A valine on a helix of the DUF5076 domain-containing protein sat at the centre of this site, flanked by alanines and ringed by charged side chains. The starting design, a 64-residue minibinder, laid two helices against that surface and paired its first strand with a target strand. All structures and binding outcomes here were computed, not measured.

Target sequence: MSHEKIELSVPPDVEEHGGAEILRLFICNGALTLSMQRAFEQPDMWGRLLAELAMQVAQVYAQETEMSAGEALAELRVALEAGLDRVSFEPPPIN

Starting binder: STYTITIRLRPMDPEDFEESVEEAARVADRLFADDPELAERVKRRVEESLRENGFVAEPTITKN

Folding the sequences together gives this model.
């Protein structure tokens, strides 16, 4: 039974210039476990970050599989939007 | 503030699966209305993925 923590390396630019870690993600014990901080004042900046990450994920699939980047992104967009459509937030109490 | 979030992934029951497939199909048809061949391919691949690896996310959030 392994308790080994497998971490990705710190990007070289961060080693050279410094930087802030804003998100860490692990698959742990059958769950997705993450640590995060509110790196931006406005949530629209998170939206722009997430879009860039989605595009980079699609590129990885294009490099490593028979999918084109366009096909990979199409699947990703459908899953992302369907997931967002199903989200429901309990509204905060109103005083 | 720093947050620790754990998202448990439980397998879909049949109702979760049907609802998820239906929602994905609506999104694919909407996003790719001008390319129905792409829409159909994406719907097929997403249904297969949901059948084999589908999950329901259950988050727990702790503010540190």
């Amino acid at each position: 039974m392994s308790h080994e923590k497998i971490e990705l390396s710190v990007p070289p630019d961060v080693e050279e210039h410094g930087g802030a870690e804003i998100l860490r993600l692990f698959i742990c014990n059958g769950a997705l476990t993450l640590s995060m901080q509110r790196a931006f004042e406005q949530p629209d900046m998170w939206g722009r970050l997430l879009a860039e990450l989605a595009m980079q994920v699609a590129q990885v699939y294009a490099q490593e599989t028979e999918m084109s980047a366009g096909e990979a992104l199409a699947e990703l967009r459908v899953a992302l939007e369907a997931g967002l459509d199903r989200v429901s937030f309990e509204p905060p109490p109103i005083n | 503030s720093t947050y620790t979030i754990t998202i448990r992934l439980r397998p879909m029951d049949p109702e979760d699966f049907e609802e998820s497939v239906e929602e994905a199909a609506r999104v694919a048809d909407r996003l790719f209305a001008d390319d129905p061949e792409l829409a159909e391919r994406v719907k097929r691949r997403v249904e297969e993925s949901l059948r084999e690896n589908g999950f329901v996310a259950e988050p727990t959030i702790t503010k540190n």

## Step 1: L9S, E23L, V27N

Together, L9S, E23L and V27N yielded a binder predicted to match the starting design, which remained the incumbent. Leu23 removed a negative charge near the target's Asp85, while Asn27 traded packing on target Val78, Glu81 and Ala82 for a hydrogen bond to Asp85. Ser9 made no lasting contact. Gains and losses may have cancelled.

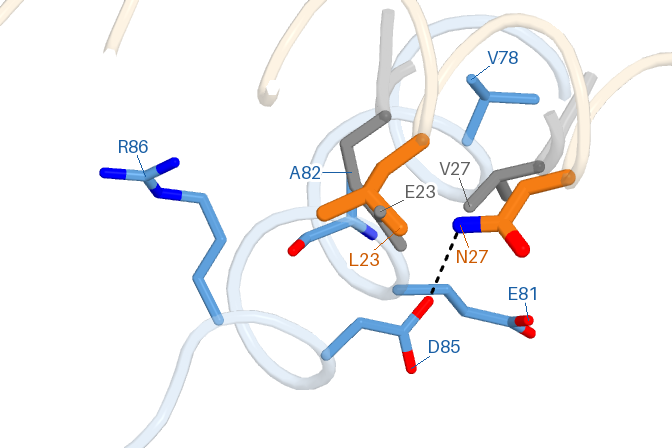
E23L and V27N beside target Val78, Glu81, Ala82, Asp85 and Arg86, with old side chains gray, new ones orange and target residues blue. The close-ups each come from a single predicted structure, whose polar contacts are dashed; the description keeps to bonds found in a majority of the models.

## Step 2: T2I, E23R, V46I

As a set, T2I, E23R and V46I appeared to favor binding in the model, and all were kept. On the second helix, Ile46 packed against target Glu75 and Val78, where valine had only grazed Val78. On the first, Arg23 exchanged a like-charge approach to target Asp85 for one to Arg86. Ile2 stayed peripheral. Either helix edit could explain the gain.

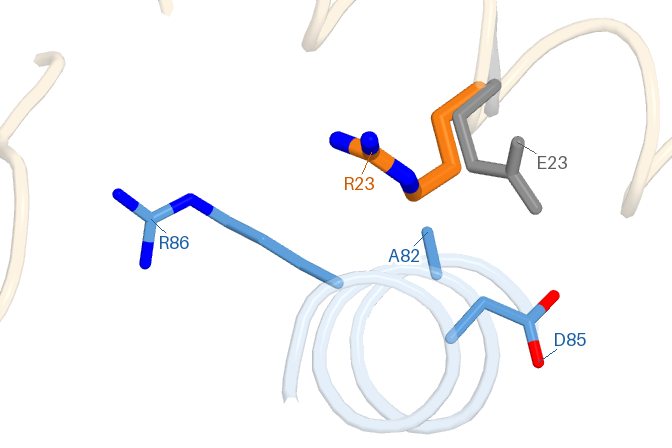
E23R beside target Ala82, Asp85 and Arg86.

## Step 3: R23Y, R30Q, F32N

The complex bearing R23Y, R30Q and F32N was predicted to be looser than the incumbent's. Gln30 gave up salt bridges to target Glu81 and Asp85, Asn32 hardly reached the target's Ala74 and Val78, and Tyr23 lost its hold on Ala82. Both charge pairing and hydrophobic cover suffered, so the blame could not be assigned.

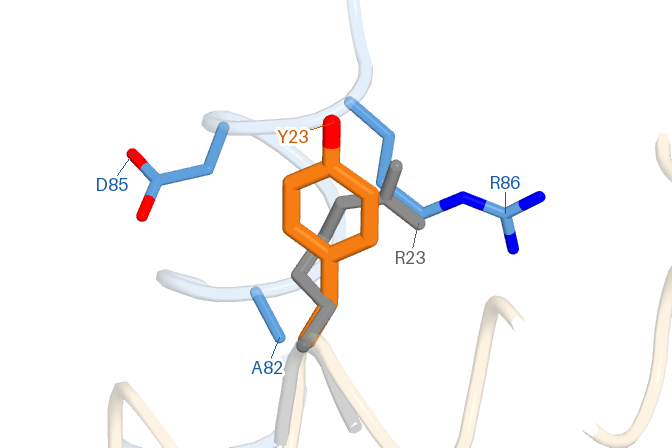
R23Y near target Ala82, Asp85 and Arg86.

## Step 4: I5V

Predicted binding by the I5V variant surpassed the incumbent's, and the edit was carried forward. This first-strand residue kept its backbone hydrogen bond and packing with target Leu34 but let go of Met36. Meanwhile, binder Pro59 and Ile61 gained contact with target Pro92, and Ile61 made a backbone hydrogen bond to Asn95. The smaller side chain may have let the sheet settle closer.

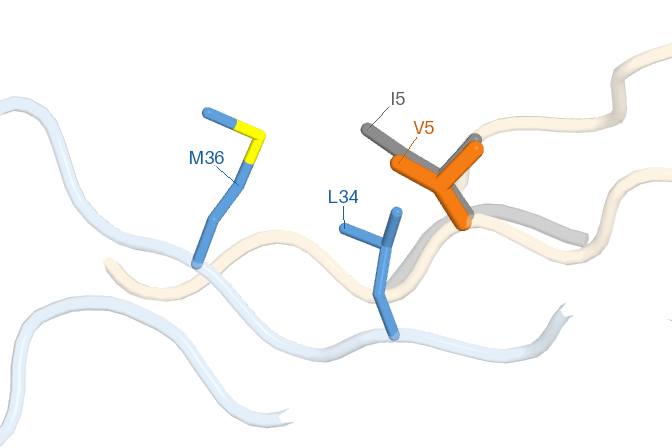
I5V beside target Leu34 and Met36.

## Step 5: A24E

A24E in the first helix gave a far poorer predicted binder than the incumbent. Alanine had brushed target Val78 and Ala82. Glutamate pressed against Ala82, while binder Val42 lost its packing on target Glu75 and binder Ile61 came away from Ile94 and Asn95. A carboxylate was probably costly to bury on this nonpolar patch.

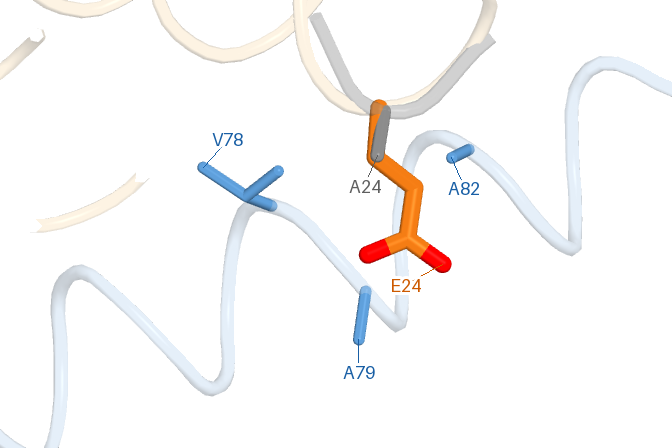
A24E facing target Val78, Ala79 and Ala82.

## Step 6: F32Y

With F32Y made, binding was expected to be better, and the variant became the incumbent. In the loop between the binder's helices, tyrosine covered target Ala74 and Val78 as phenylalanine had, and binder Leu31 slipped off Val78. No hydrogen bond appeared for the hydroxyl, so the contacts left the gain unexplained.

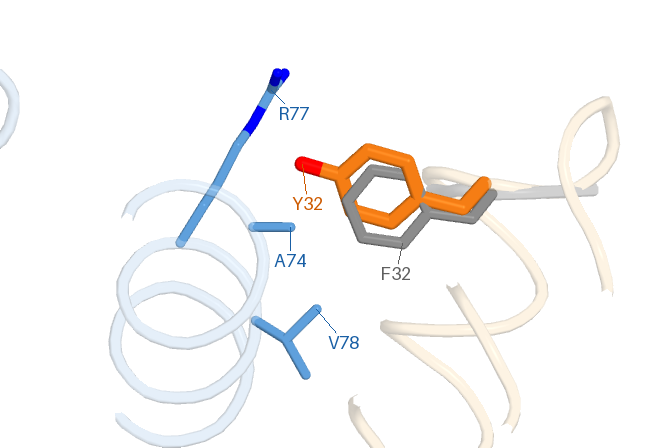
F32Y beside target Ala74, Arg77 and Val78.

## Step 7: V5I, A24V, V27R

Applying V5I, A24V and V27R yielded a looser binder in the prediction. Arg27 formed salt bridges with target Glu81 and Asp85 but abandoned Val78, and binder Arg30 lost its bridge to Glu81, suggesting that the arginines competed. Val24 made only glancing contact. Ile5 regained target Met36, reversing an earlier favorable edit, which might itself account for the decline.

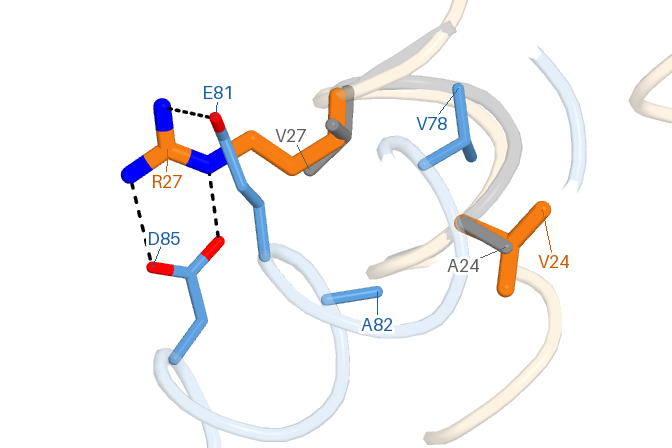
V27R and A24V against target Val78, Glu81, Ala82 and Asp85.

## Step 8: R23Q

On its own, R23Q appeared to disfavor modelled binding. Arginine had hydrogen-bonded to the backbone of target Ala82 and lain against Ala82 and Asp85. Glutamine kept the Ala82 packing and hydrogen-bonded to Asp85 instead, while binder Ile61 lost the target's terminal loop. Arginine's reach and positive charge probably suited this spot better.

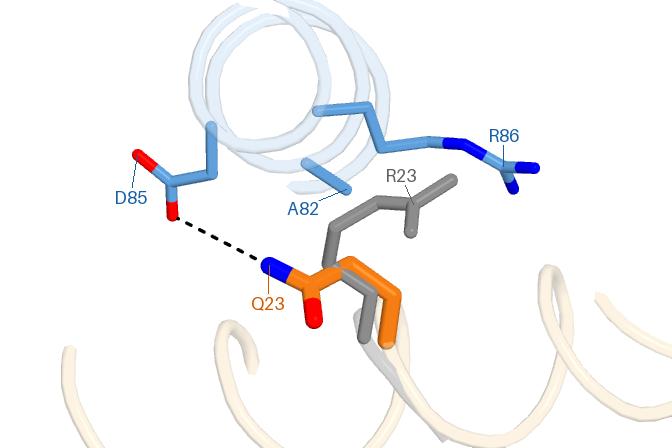
R23Q beside target Ala82, Asp85 and Arg86.

## Step 9: I2T, A24V, A57M

The complex carrying I2T, A24V and A57M was computed to be tighter, and this design took over as incumbent. The restored Thr2 and the new Val24 touched the target as lightly as their predecessors. On the second strand, Met57 just reached target Leu32 and Arg86, where alanine had made no steady contact, and binder Leu31 returned to Val78. Small packing gains may have added up.

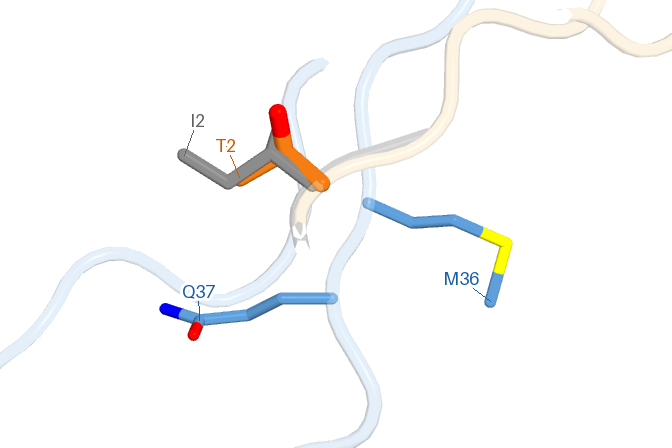
I2T near target Met36 and Gln37.

## Step 10: A28E

Computed binding by the A28E variant trailed the incumbent's. Both side chains rested on target Val78 from the first helix, but with glutamate, binder Leu31 lost that contact. Extra bulk and charge were presumably unwelcome against the hydrophobic valine.

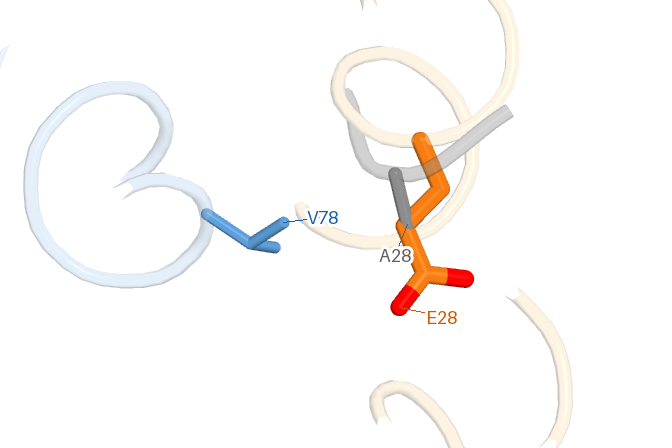
A28E against target Val78.

## Step 11: Y32W

Y32W in the binder made for a poorer predicted partner than the incumbent. Tryptophan covered the same target residues, Ala74 and Val78, and binder Leu31 added contact with Glu81. The indole may have fitted less comfortably, though the contacts showed no clear penalty.

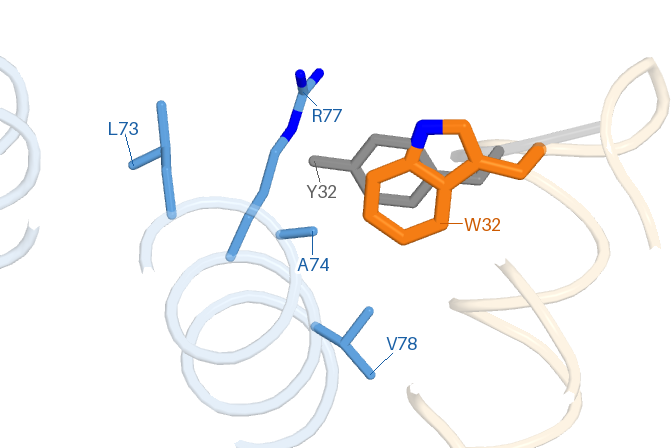
Y32W beside target Leu73, Ala74, Arg77 and Val78.

## Step 12: T6S, I7R, R30K

Once T6S, I7R and R30K were made, binding was expected to be poorer. On the first strand, Ser6 gained a hydrogen bond to target Thr33, while Arg7 kept the backbone pairing with Leu32 but lost isoleucine's packing there. Lys30, although still positive, held neither of arginine's salt bridges. Either loss could have outweighed the new contacts.

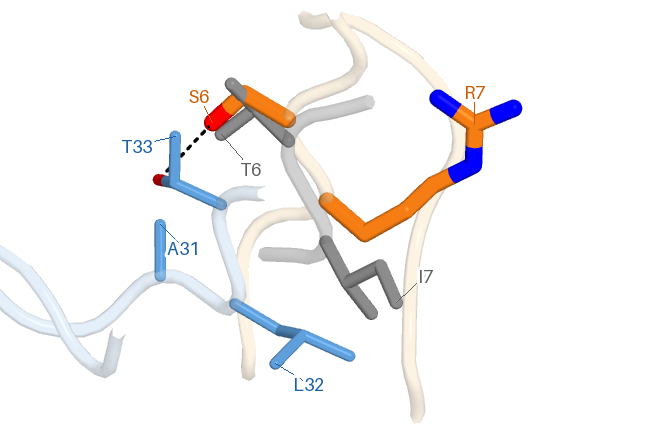
I7R and T6S along target Ala31, Leu32 and Thr33.

## Step 13: R30Y, V56W, I61W

Combining R30Y, V56W and I61W yielded a binder modelled as looser than the incumbent. The second-strand tryptophans added contact, Trp56 with target Arg86 and Trp61 with Ile94 as well as Pro92. Tyr30, however, forfeited the bridges to target Glu81 and Asp85, and the extra aromatic surface perhaps could not compensate.

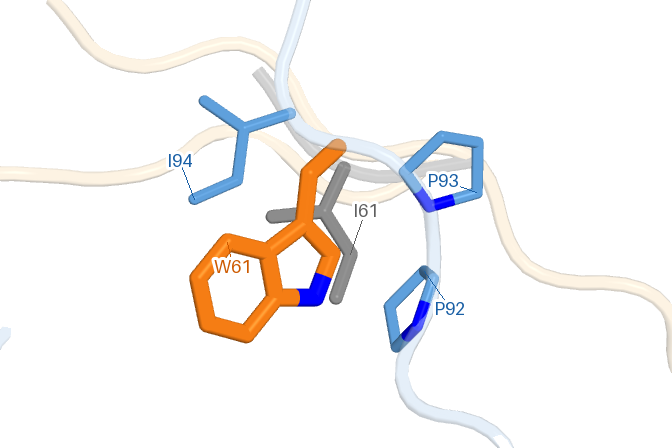
I61W beside target Pro92, Pro93 and Ile94.

## Step 14: V5F

Taken alone, V5F appeared to weaken predicted binding. Phenylalanine retained the contacts with target Leu34 and reached Met36, but binder Ile7 lost its packing on target Leu32. Like isoleucine, it touched more of the target than valine and fared worse, suggesting that bulk here disturbed the fit of the paired strands.

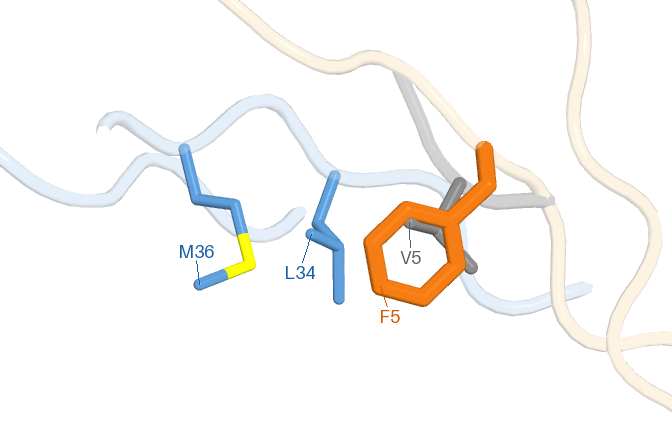
V5F against target Leu34 and Met36.

## Step 15: R23H, Y32W, K63D

The complex with R23H, Y32W and K63D was predicted to be far looser than the incumbent's. His23 hydrogen-bonded to target Asp85 but left Arg86, Trp32 kept Ala74 but lost Val78, and Asp63 gave up lysine's faint contact with target Ile94 and Asn95. Y32W had already been unfavorable alone, and the other edits probably added to the cost.

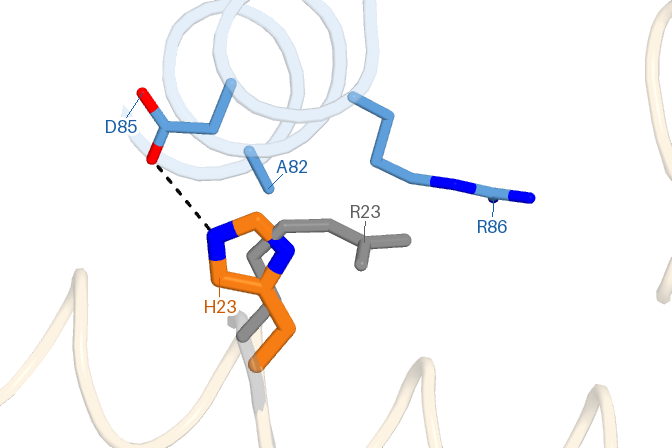
R23H near target Ala82, Asp85 and Arg86.

## Step 16: V27N

Modelled binding by the V27N variant resembled the incumbent's, and valine stayed. Asparagine surrendered packing on target Val78 and Ala82 for a hydrogen bond to Asp85, whose salt bridge passed from binder Arg30 to Arg26. As in the first step, the trade seemed roughly even.

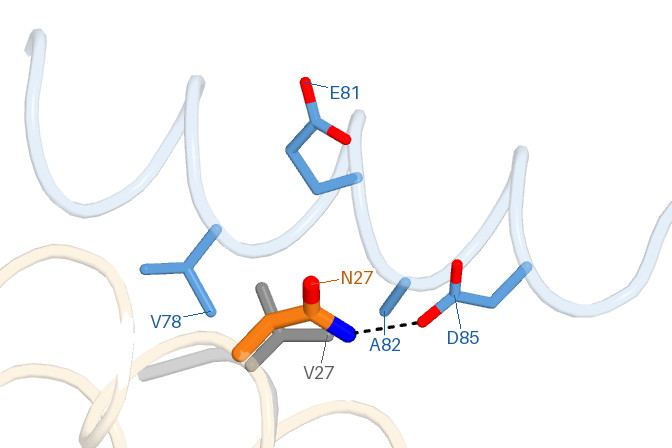
V27N facing target Val78, Glu81, Ala82 and Asp85.

## What the predictions favored

The best design came from step 9 and differed from the start by I5V, E23R, A24V, F32Y, V46I and A57M. It was predicted to bind far better, with a confidently modelled interface.

Final binder: STYTVTIRLRPMDPEDFEESVERVARVADRLYADDPELAERVKRRIEESLRENGFVMEPTITKN

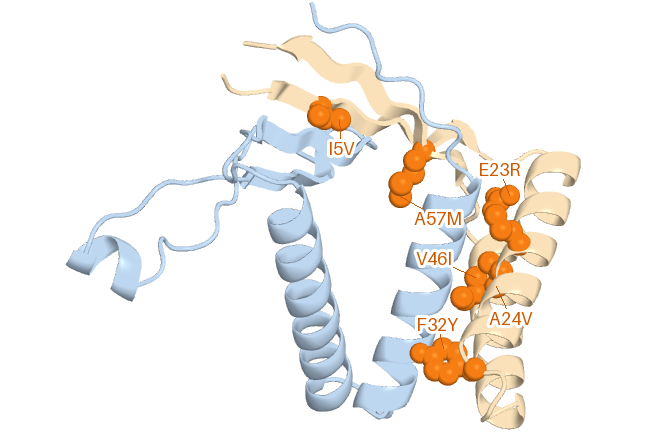
The final complex, with the target pale blue, the binder pale orange and side chains that differ from the start as orange spheres.

The predictions favored a binder strand whose Tyr3, Val5 and Ile7 paired through the backbone with target Met36, Leu34 and Leu32, with a compact hydrophobic residue at position 5. Around the target's Val78 and Ala74 they favored nonpolar cover from binder Ala28, Leu31, Val42 and Ile46, plus tyrosine at 32, while position 27 accepted valine or asparagine. Binder arginines met the charged rim: Arg30 bridged to Glu81 and Asp85, Arg41 to Glu71 and Arg45 to Glu75, and Arg23 lay beside Asp85.

The predictions disfavored glutamate at binder positions 24 and 28, larger residues at 5, tryptophan at 32 and glutamine at 23. Every replacement of Arg30 also fared worse, though always alongside other edits.